Side-chain swaps in a nanobody against a helix-turn-helix transcriptional regulator

The target is a helix-turn-helix transcriptional regulator from Bacteroidota.

Target sequence: MKTNACSFNKNPHPSPSASLKAIADTIYVIGGKWRLQIIVAVSERPRRFNELQRLLTGISARVLSNELKELELIGFIVRRVDAQTTPVLINYTLADYSFSLHEVVQAMIRWGLSHQELVKHSKP

Starting nanobody, numbered sequentially along the chain: QVKLEESGGGLVQAGGSLRLSCAASERSNGFYAMAWFRQAPGAEREFVAVIKMLTDRKYYADSVKGRFTISRDNAKVTVYLQMNNLKREDTAVYFCAVQKRWGRYGSPDDYDYWGQGTQVTVSS

The predicted pose of the binder on its target:
């Protein structure tokens, strides 16, 4: 078995300053308490406003409204009018750009689950 | 226009294993889900497994739970179906399918693009 030069590694390590910039840009776009939770909730199926508010325990209507507007402006979600229903139904769905977050979402889930296990085993 | 190419089918003894692959065209982005269906002679297409493309959440038909695993390549729009402990009842043409817009995961009518299928035959 060959040792290890990381020959499949697509990205050599960026400089420390480039890494800080990239992280800062990422946090600017998808950071905060609610944004990724909203994206994940609508990825399962289209959601109405009050459904999102119930799923995201503790979010105020004002905060949810502001987050949805920002996610729409950034290009992560789409506000859709379903004209096939009576009365007309308004849903939030993912924009295509949100699927670029797949690796980020997976890394956060993996790390979060691992962290939960560590905390459980580090005693009361 | 998304093109889907399945591979990995073939003849295998009962109890054996196969791995199916499905590659989507590079020009297609923003899939909500990719799924496997199968069709035995004289039967309708039946749902086998689905992976949600943002979160990797997976759902399986009851008949294959514990034996089949759906997965994806993080770098490509390729999904896999690992089939273990194969039974004669698993003999079918296996089709890959894509949802570009949200739909019910178990309904063939809710999938927008389909591959040509790959034959899996399980012998005694």
């Amino acid at each position: 078995m060959k040792t290890n030069a990381c020959s499949f590694n697509k990205n050599p390590h960026p400089s420390p300053s480039a890494s800080l910039k990239a992280i800062a840009d990422t946090i600017y776009v998808i950071g905060g308490k609610w944004r990724l939770q909203i994206i994940v909730a609508v990825s399962e199926r289209p959601r109405r406003f009050n459904e999102l508010q119930r799923l995201l325990t503790g979010i105020s209507a004002r905060v949810l409204s502001n987050e949805l507007k920002e996610l729409e402006l950034i290009g992560f979600i789409v506000r859709r009018v379903d004209a096939q229903t009576t009365p007309v139904l308004i849903n939030y769905t993912l924009a295509d750009y949100s699927f670029s977050l797949h690796e980020v979402v997976q890394a956060m889930i993996r790390w979060g689950l691992s962290h939960q296990e560590l905390v459980k085993h580090s005693k009361p | 226009q998304v093109k889907l190419e399945e591979s990995g089918g073939g003849l295998v003894q009962a109890g054996g294993s196969l791995r199916l692959s499905c590659a989507a065209s590079e020009r297609s982005n923003g899939f909500y889900a990719m799924a496997w269906f199968r069709q035995a002679p004289g039967a309708e297409r039946e749902f086998v497994a689905v992976i949600k493309m943002l979160t990797d959440r997976k759902y399986y038909a009851d008949s294959v739970k514990g034996r089949f695993t759906i997965s994806r390549d993080n770098a490509k729009v390729t999904v896999y179906l690992q089939m273990n402990n194969l039974k004669r009842e698993d003999t079918a043409v296996y089709f890959c399918a894509v949802q570009k817009r949200w739909g019910r995961y178990g309904s063939p009518d809710d999938y927008d693009y389909w591959g040509q299928g790959t034959q899996v035959t399980v012998s005694s």

All structures are computed models, and the binding outcomes drawn from them are predictions, not measurements.

The design that swaps the binder's asparagine 29 to aspartate and leucine 54 to glutamine is predicted to bind far worse than the start. In CDR2, Leu54 rests against target Ile39, Ser43, Phe99, Leu101 and Val105, while Asn29 in CDR1 only grazes target Asp96. The variant has no reliable pose. A polar amide may suit that largely hydrophobic patch poorly, and the new aspartate may repel Asp96. The start remains the parent sequence, the best so far, on which each design is built.

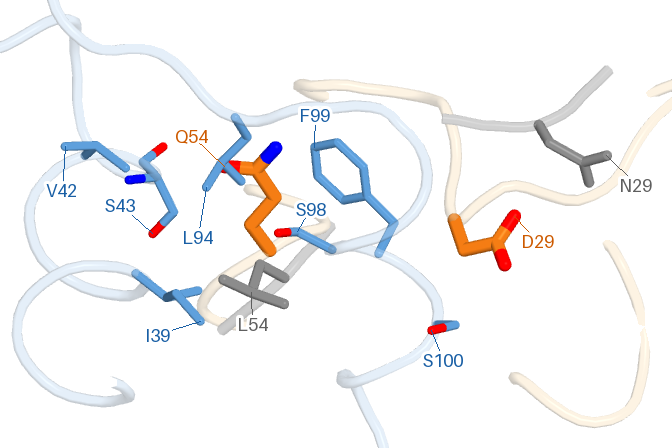
Leucine 54 to glutamine and asparagine 29 to aspartate, overlaid on the parent pose, with old side chains gray, new ones orange and target residues, including Ile39, Ser43 and Phe99, blue. The close-ups each come from a single predicted structure, whose polar contacts are dashed; the text goes by what most predictions agree on, which may be fewer bonds.

With leucine 54 to asparagine and threonine 55 to leucine in place, the binder is predicted to fall far short of the parent sequence. Binder Thr55 had made a backbone hydrogen bond to target Gln106, but the variant cannot be placed confidently. A polar residue at 54 is again a plausible cause, although the swaps cannot be separated.

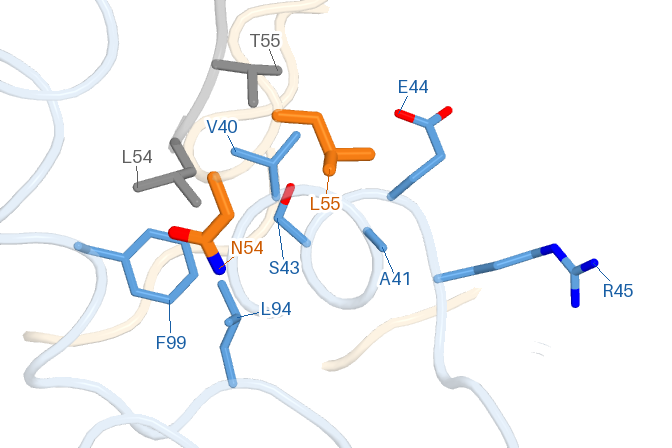
Leucine 54 to asparagine and threonine 55 to leucine, overlaid on the parent pose near target Val40, Ser43 and Phe99.

For glycine 30 to asparagine with leucine 54 to isoleucine, predicted affinity is diminished versus the parent sequence. Binder Gly30 had skimmed target Asp96 and Phe99, and no dependable pose emerges after the swaps. Isoleucine keeps leucine's size and hydrophobicity but branches nearer the backbone, so shape may matter at 54.

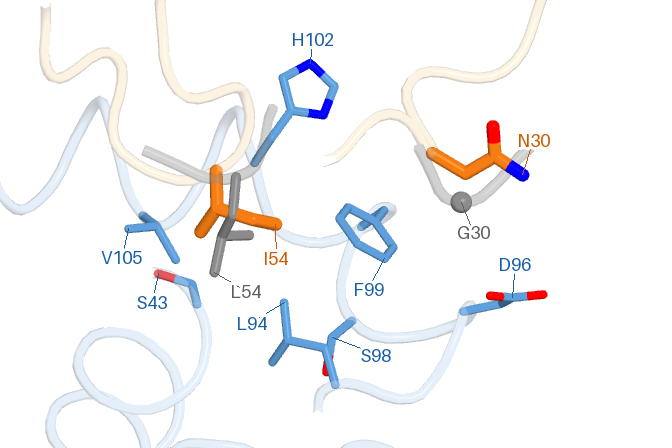
Leucine 54 to isoleucine and glycine 30 to asparagine, with target Asp96, Phe99 and Val105.

After swapping asparagine 29 to glutamate and tyrosine 32 to phenylalanine, modeled affinity stays about level with that of the parent sequence. Binder Tyr32 had hydrogen-bonded to the backbone of target Leu94 and leaned on Phe99. Lacking the hydroxyl, Phe32 lies against target Ser43 and Glu44 instead, which suggests that the bond is replaceable. Glu29 brushes target Phe99, and Leu54 loses target Ile39. Neither swap is kept.

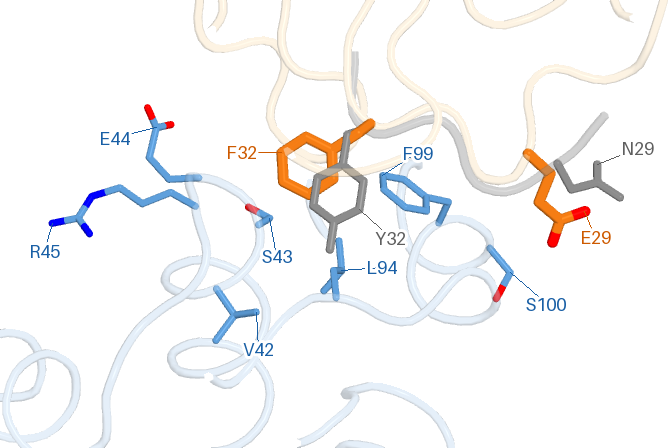
Tyrosine 32 to phenylalanine and asparagine 29 to glutamate, with target Ser43, Glu44, Leu94 and Phe99.

With asparagine 29 to aspartate and aspartate 56 to tyrosine, engagement with the target is expected to fade sharply. Binder Asp56 had hydrogen-bonded to target His102 and pressed against both it and Gln106. The variant finds no convincing pose, perhaps because the ring crowds those residues, though Asp29 may also contribute.

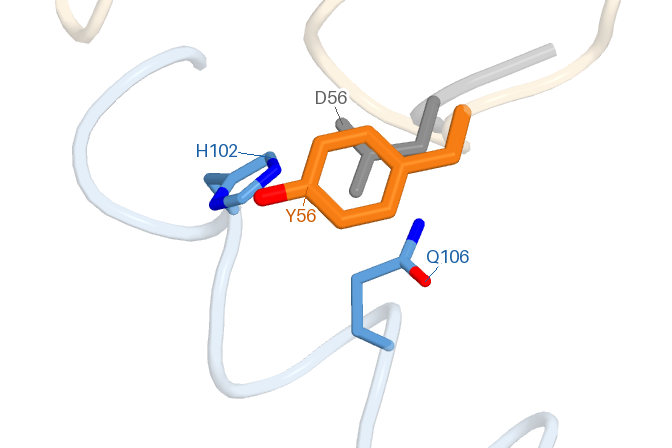
Aspartate 56 to tyrosine, with target His102 and Gln106.

The design with glycine 30 to asparagine and tyrosine 32 to tryptophan is predicted to bind better than the parent sequence. Binder Asn30 settles against target Asp96, which glycine hardly reached. Trp32 gives up the tyrosine's hydrogen bond but covers target Ser43, Leu94 and Phe99. The larger side chains plausibly fill the interface more completely, and both are carried forward.

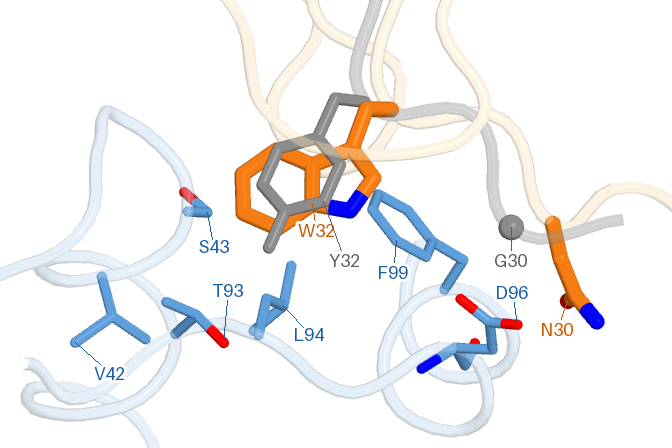
Tyrosine 32 to tryptophan and glycine 30 to asparagine, with target Ser43, Leu94, Asp96 and Phe99.

With phenylalanine 31 to valine and leucine 54 to tyrosine in place, the binder is expected to underperform the new parent sequence by a wide margin. No reliable pose remains. Binder Phe31 had only grazed target Phe99, so the likelier problem is a bulky phenol where leucine fitted.

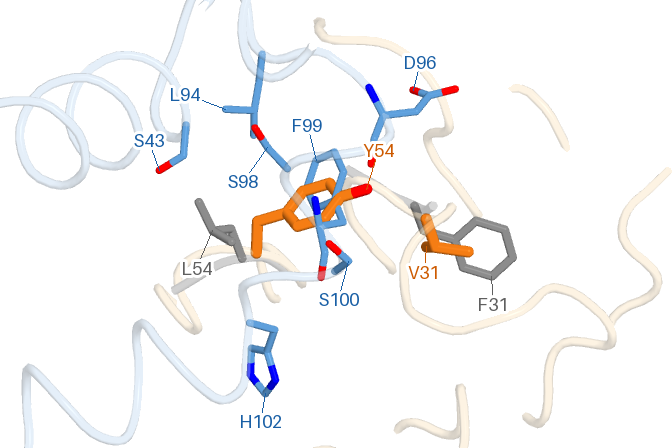
Leucine 54 to tyrosine and phenylalanine 31 to valine, overlaid on the parent pose near target Ser43, Phe99 and His102.

For phenylalanine 31 to tyrosine with tyrosine 59 to serine, computed affinity is reduced. Binder position 31 still just skims target Phe99, but the short Ser59 loses tyrosine's hydrogen bond and packing with target Glu44. Hydrogen bonds from binder Lys52 to the Glu44 backbone and from Thr55 to target Gln106 also disappear. Binder Arg57 gains a salt bridge to Glu44 and Asn74 meets target Glu103, apparently without making up the loss.

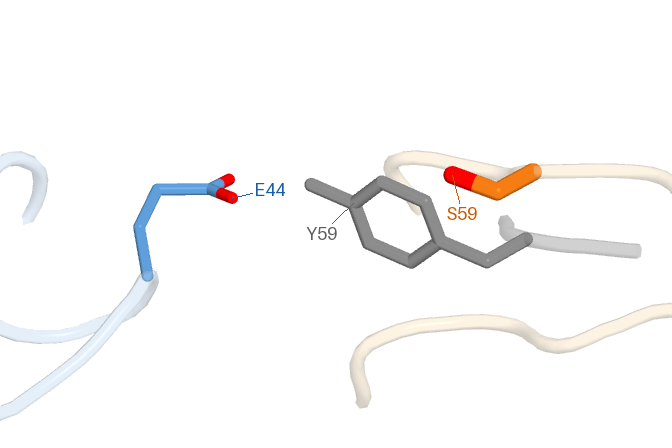
Tyrosine 59 to serine, with target Glu44.

After swapping lysine 52 to leucine and threonine 55 to tyrosine, predicted affinity sinks far below that of the parent sequence. The variant cannot be placed with confidence. Leucine's side chain cannot reproduce the hydrogen bond from binder Lys52 to the target Glu44 backbone, and tyrosine may be too large where Thr55 had nestled against target Val40.

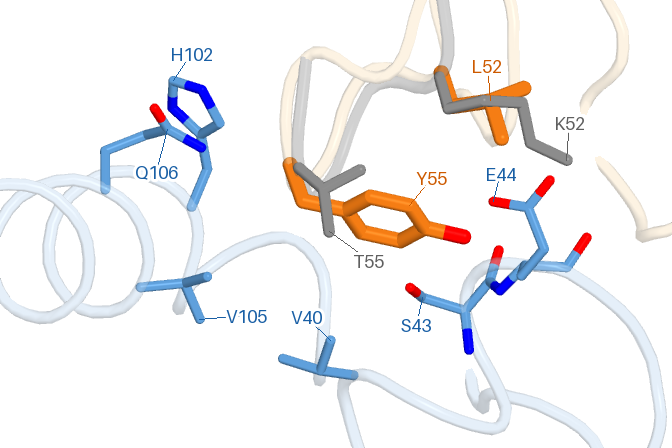
Threonine 55 to tyrosine and lysine 52 to leucine, overlaid on the parent pose near target Val40, Glu44 and Gln106.

With asparagine 29 to threonine and methionine 53 to glycine, engagement is expected to intensify. Binder position 29 brushes target Phe99 before and after. Met53 had rested on Phe99, whereas Gly53 hardly reaches it or target His102. The gains lie nearby: binder Asn30 now meets Phe99, and Leu54 adds packing against target Val105 and a backbone hydrogen bond to Gln106. Removing the methionine may let the loop seat more closely. Both swaps are kept.

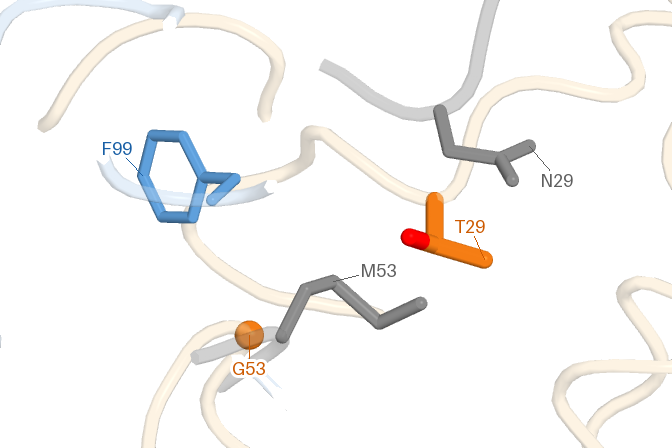
Methionine 53 to glycine and asparagine 29 to threonine, with target Phe99.

The design with aspartate 56 to glycine and arginine 104 to glutamate is predicted to bind better than the parent sequence. Binder Gly56 loses aspartate's hydrogen bond to target His102 and only grazes Gln106, to which Thr55 also loses its bond. In exchange, binder Thr29 and Leu54 close against His102, and Thr55 reaches target Ile109. Closer packing may outweigh the lost bonds. Position 104 in CDR3 has no stable target contact in either form, so contacts do not explain any part it plays. Both swaps enter the parent sequence.

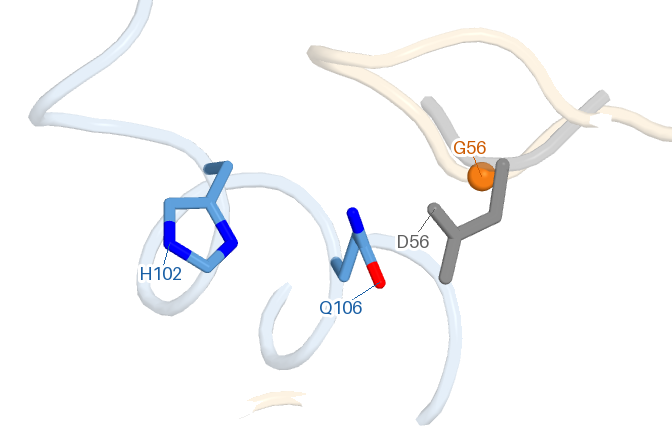
Aspartate 56 to glycine, with target His102 and Gln106.

With glycine 53 to proline and tyrosine 59 to histidine in place, the binder is predicted to underperform the parent sequence. Pro53 gains a backbone hydrogen bond to target Gln106, but His59 loses tyrosine's hold on target Glu44. Binder Lys52 stops packing against Glu44, and Leu54 loses target Ile39 and Val105. Proline may constrain the loop unfavorably, and histidine may lack the reach needed at 59.

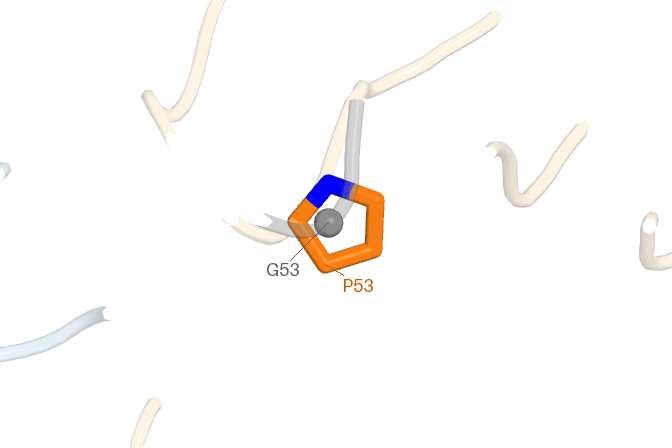
Glycine 53 to proline, with no target residue near enough to be drawn.

For phenylalanine 31 to histidine with leucine 54 to phenylalanine, predicted affinity is greatly diminished. Binder Phe31 had made only glancing contact, while Leu54 had been enclosed by target Ile39, Ser43, Phe99, Leu101, His102 and Val105. No dependable pose emerges, suggesting that even a nonpolar ring fits this site poorly.

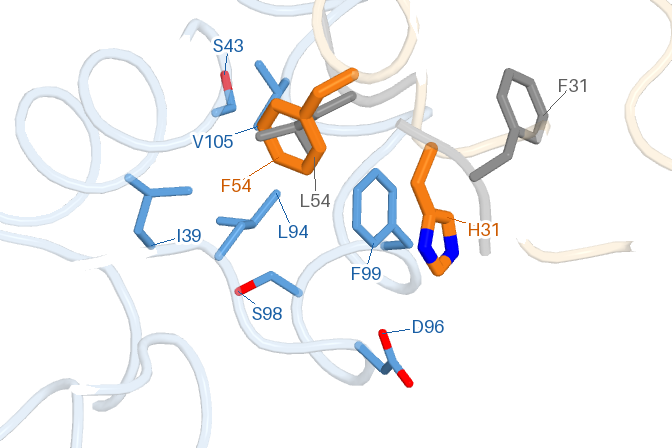
Leucine 54 to phenylalanine and phenylalanine 31 to histidine, with target Ile39, Ser43, Phe99 and Val105.

After swapping asparagine 30 to glycine and glycine 56 to aspartate, both returns to starting residues, computed affinity drops below that of the parent sequence. Binder Asp56 recovers its hydrogen bond to target His102, Asn74 also meets His102, and Leu54 gains a backbone hydrogen bond to target Ser43. However, binder position 30 loses target Asp96, Thr29 leaves His102, and Lys52 releases target Glu44. The added bonds apparently do not repay these losses.

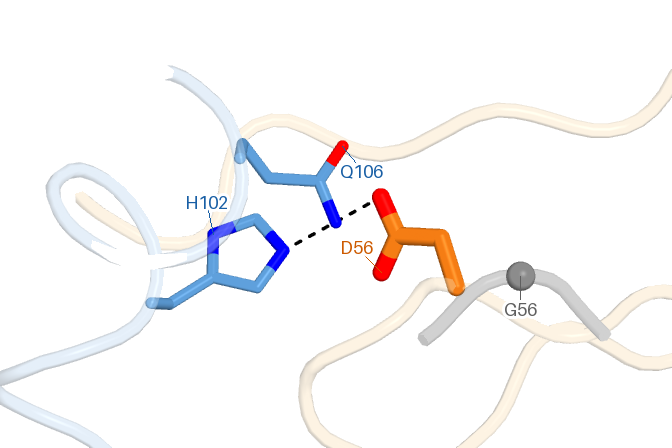
Glycine 56 to aspartate, with target His102 and Gln106.

With glycine 53 to leucine and leucine 54 to phenylalanine, predicted engagement fades steeply. Binder Gly53 had lightly touched target His102 and Gln106, and the variant has no trustworthy pose. Added bulk at adjacent positions may keep CDR2 from settling against the target's helices.

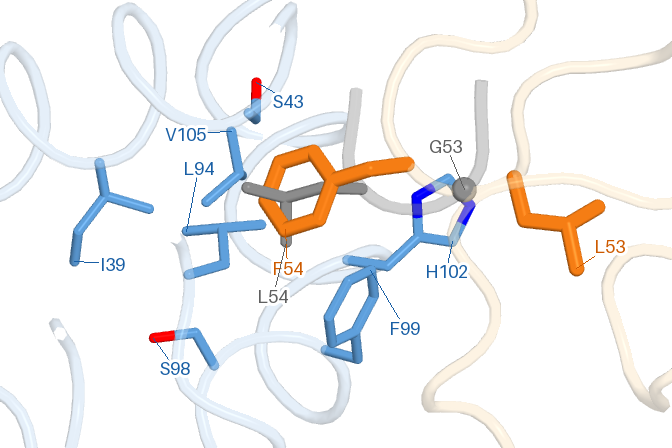
Leucine 54 to phenylalanine and glycine 53 to leucine, with target Ile39, Phe99, His102 and Val105.

The design with threonine 29 to isoleucine and phenylalanine 31 to isoleucine is expected to bind worse than the parent sequence. Binder Thr29 had rested on target His102, whereas Ile29 merely skims target Asp96, Tyr97, Phe99 and Ser100. Position 31 still grazes Phe99, and binder Gly53 gains a backbone hydrogen bond to target Gln106. The lost His102 contact may be responsible, though neither swap is tested alone.

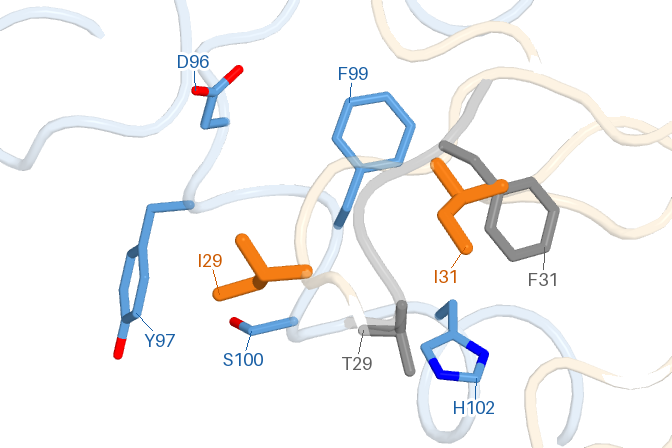
Threonine 29 to isoleucine and phenylalanine 31 to isoleucine, with target Asp96, Phe99 and His102.

With threonine 29 to valine and leucine 54 to arginine in place, the binder is expected to trail far behind the parent sequence. No confident placement is found. Valine removes the hydroxyl from a residue that had leaned on target His102, but the larger cost is plausibly a long, charged arginine in leucine's hydrophobic site.

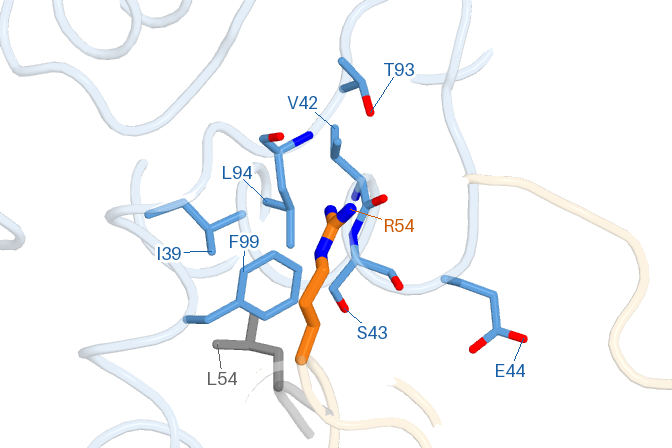
Leucine 54 to arginine, overlaid on the parent pose near target Ile39, Ser43 and Phe99.

The best design overall carries Thr29, Asn30, Trp32, Gly53, Gly56 and Glu104. It is predicted to bind far better than the start, with moderate confidence in the modeled interface.

Final sequence: QVKLEESGGGLVQAGGSLRLSCAASERSTNFWAMAWFRQAPGAEREFVAVIKGLTGRKYYADSVKGRFTISRDNAKVTVYLQMNNLKREDTAVYFCAVQKRWGEYGSPDDYDYWGQGTQVTVSS

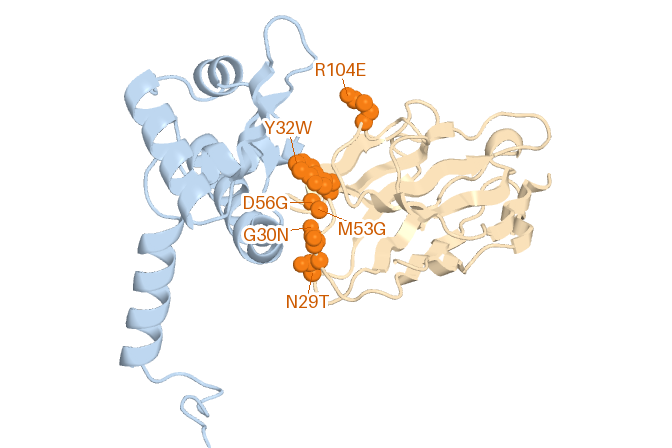
The final complex, with the target pale blue, the binder pale orange and side chains that differ from the start as orange spheres.

The predictions favor a binder anchored by leucine at 54, against the helical patch around target Ile39, Phe99, Leu101 and Val105. Every design that replaces it, whether with a polar, charged, aromatic or differently branched residue, fares worse, although each also carries a second swap. Beside it the predictions favor small residues, with glycines at 53 and 56 and Thr55 against target Val40 and Ile109. In CDR1 they favor a broad aromatic side chain, Trp32, over target Ser43, Leu94 and Phe99, with the compact polar Thr29 and Asn30 on target His102 and Asp96, respectively.

The favored interface also holds target Glu44 through hydrogen bonds from binder Lys52, Tyr59 and Trp102. The last of these, never varied, also lies against target Arg45 and Pro46. The predictions argue against bulk or proline beside position 54, shorter side chains at 52 or 59, and gaining a hydrogen bond at the expense of the surrounding packing.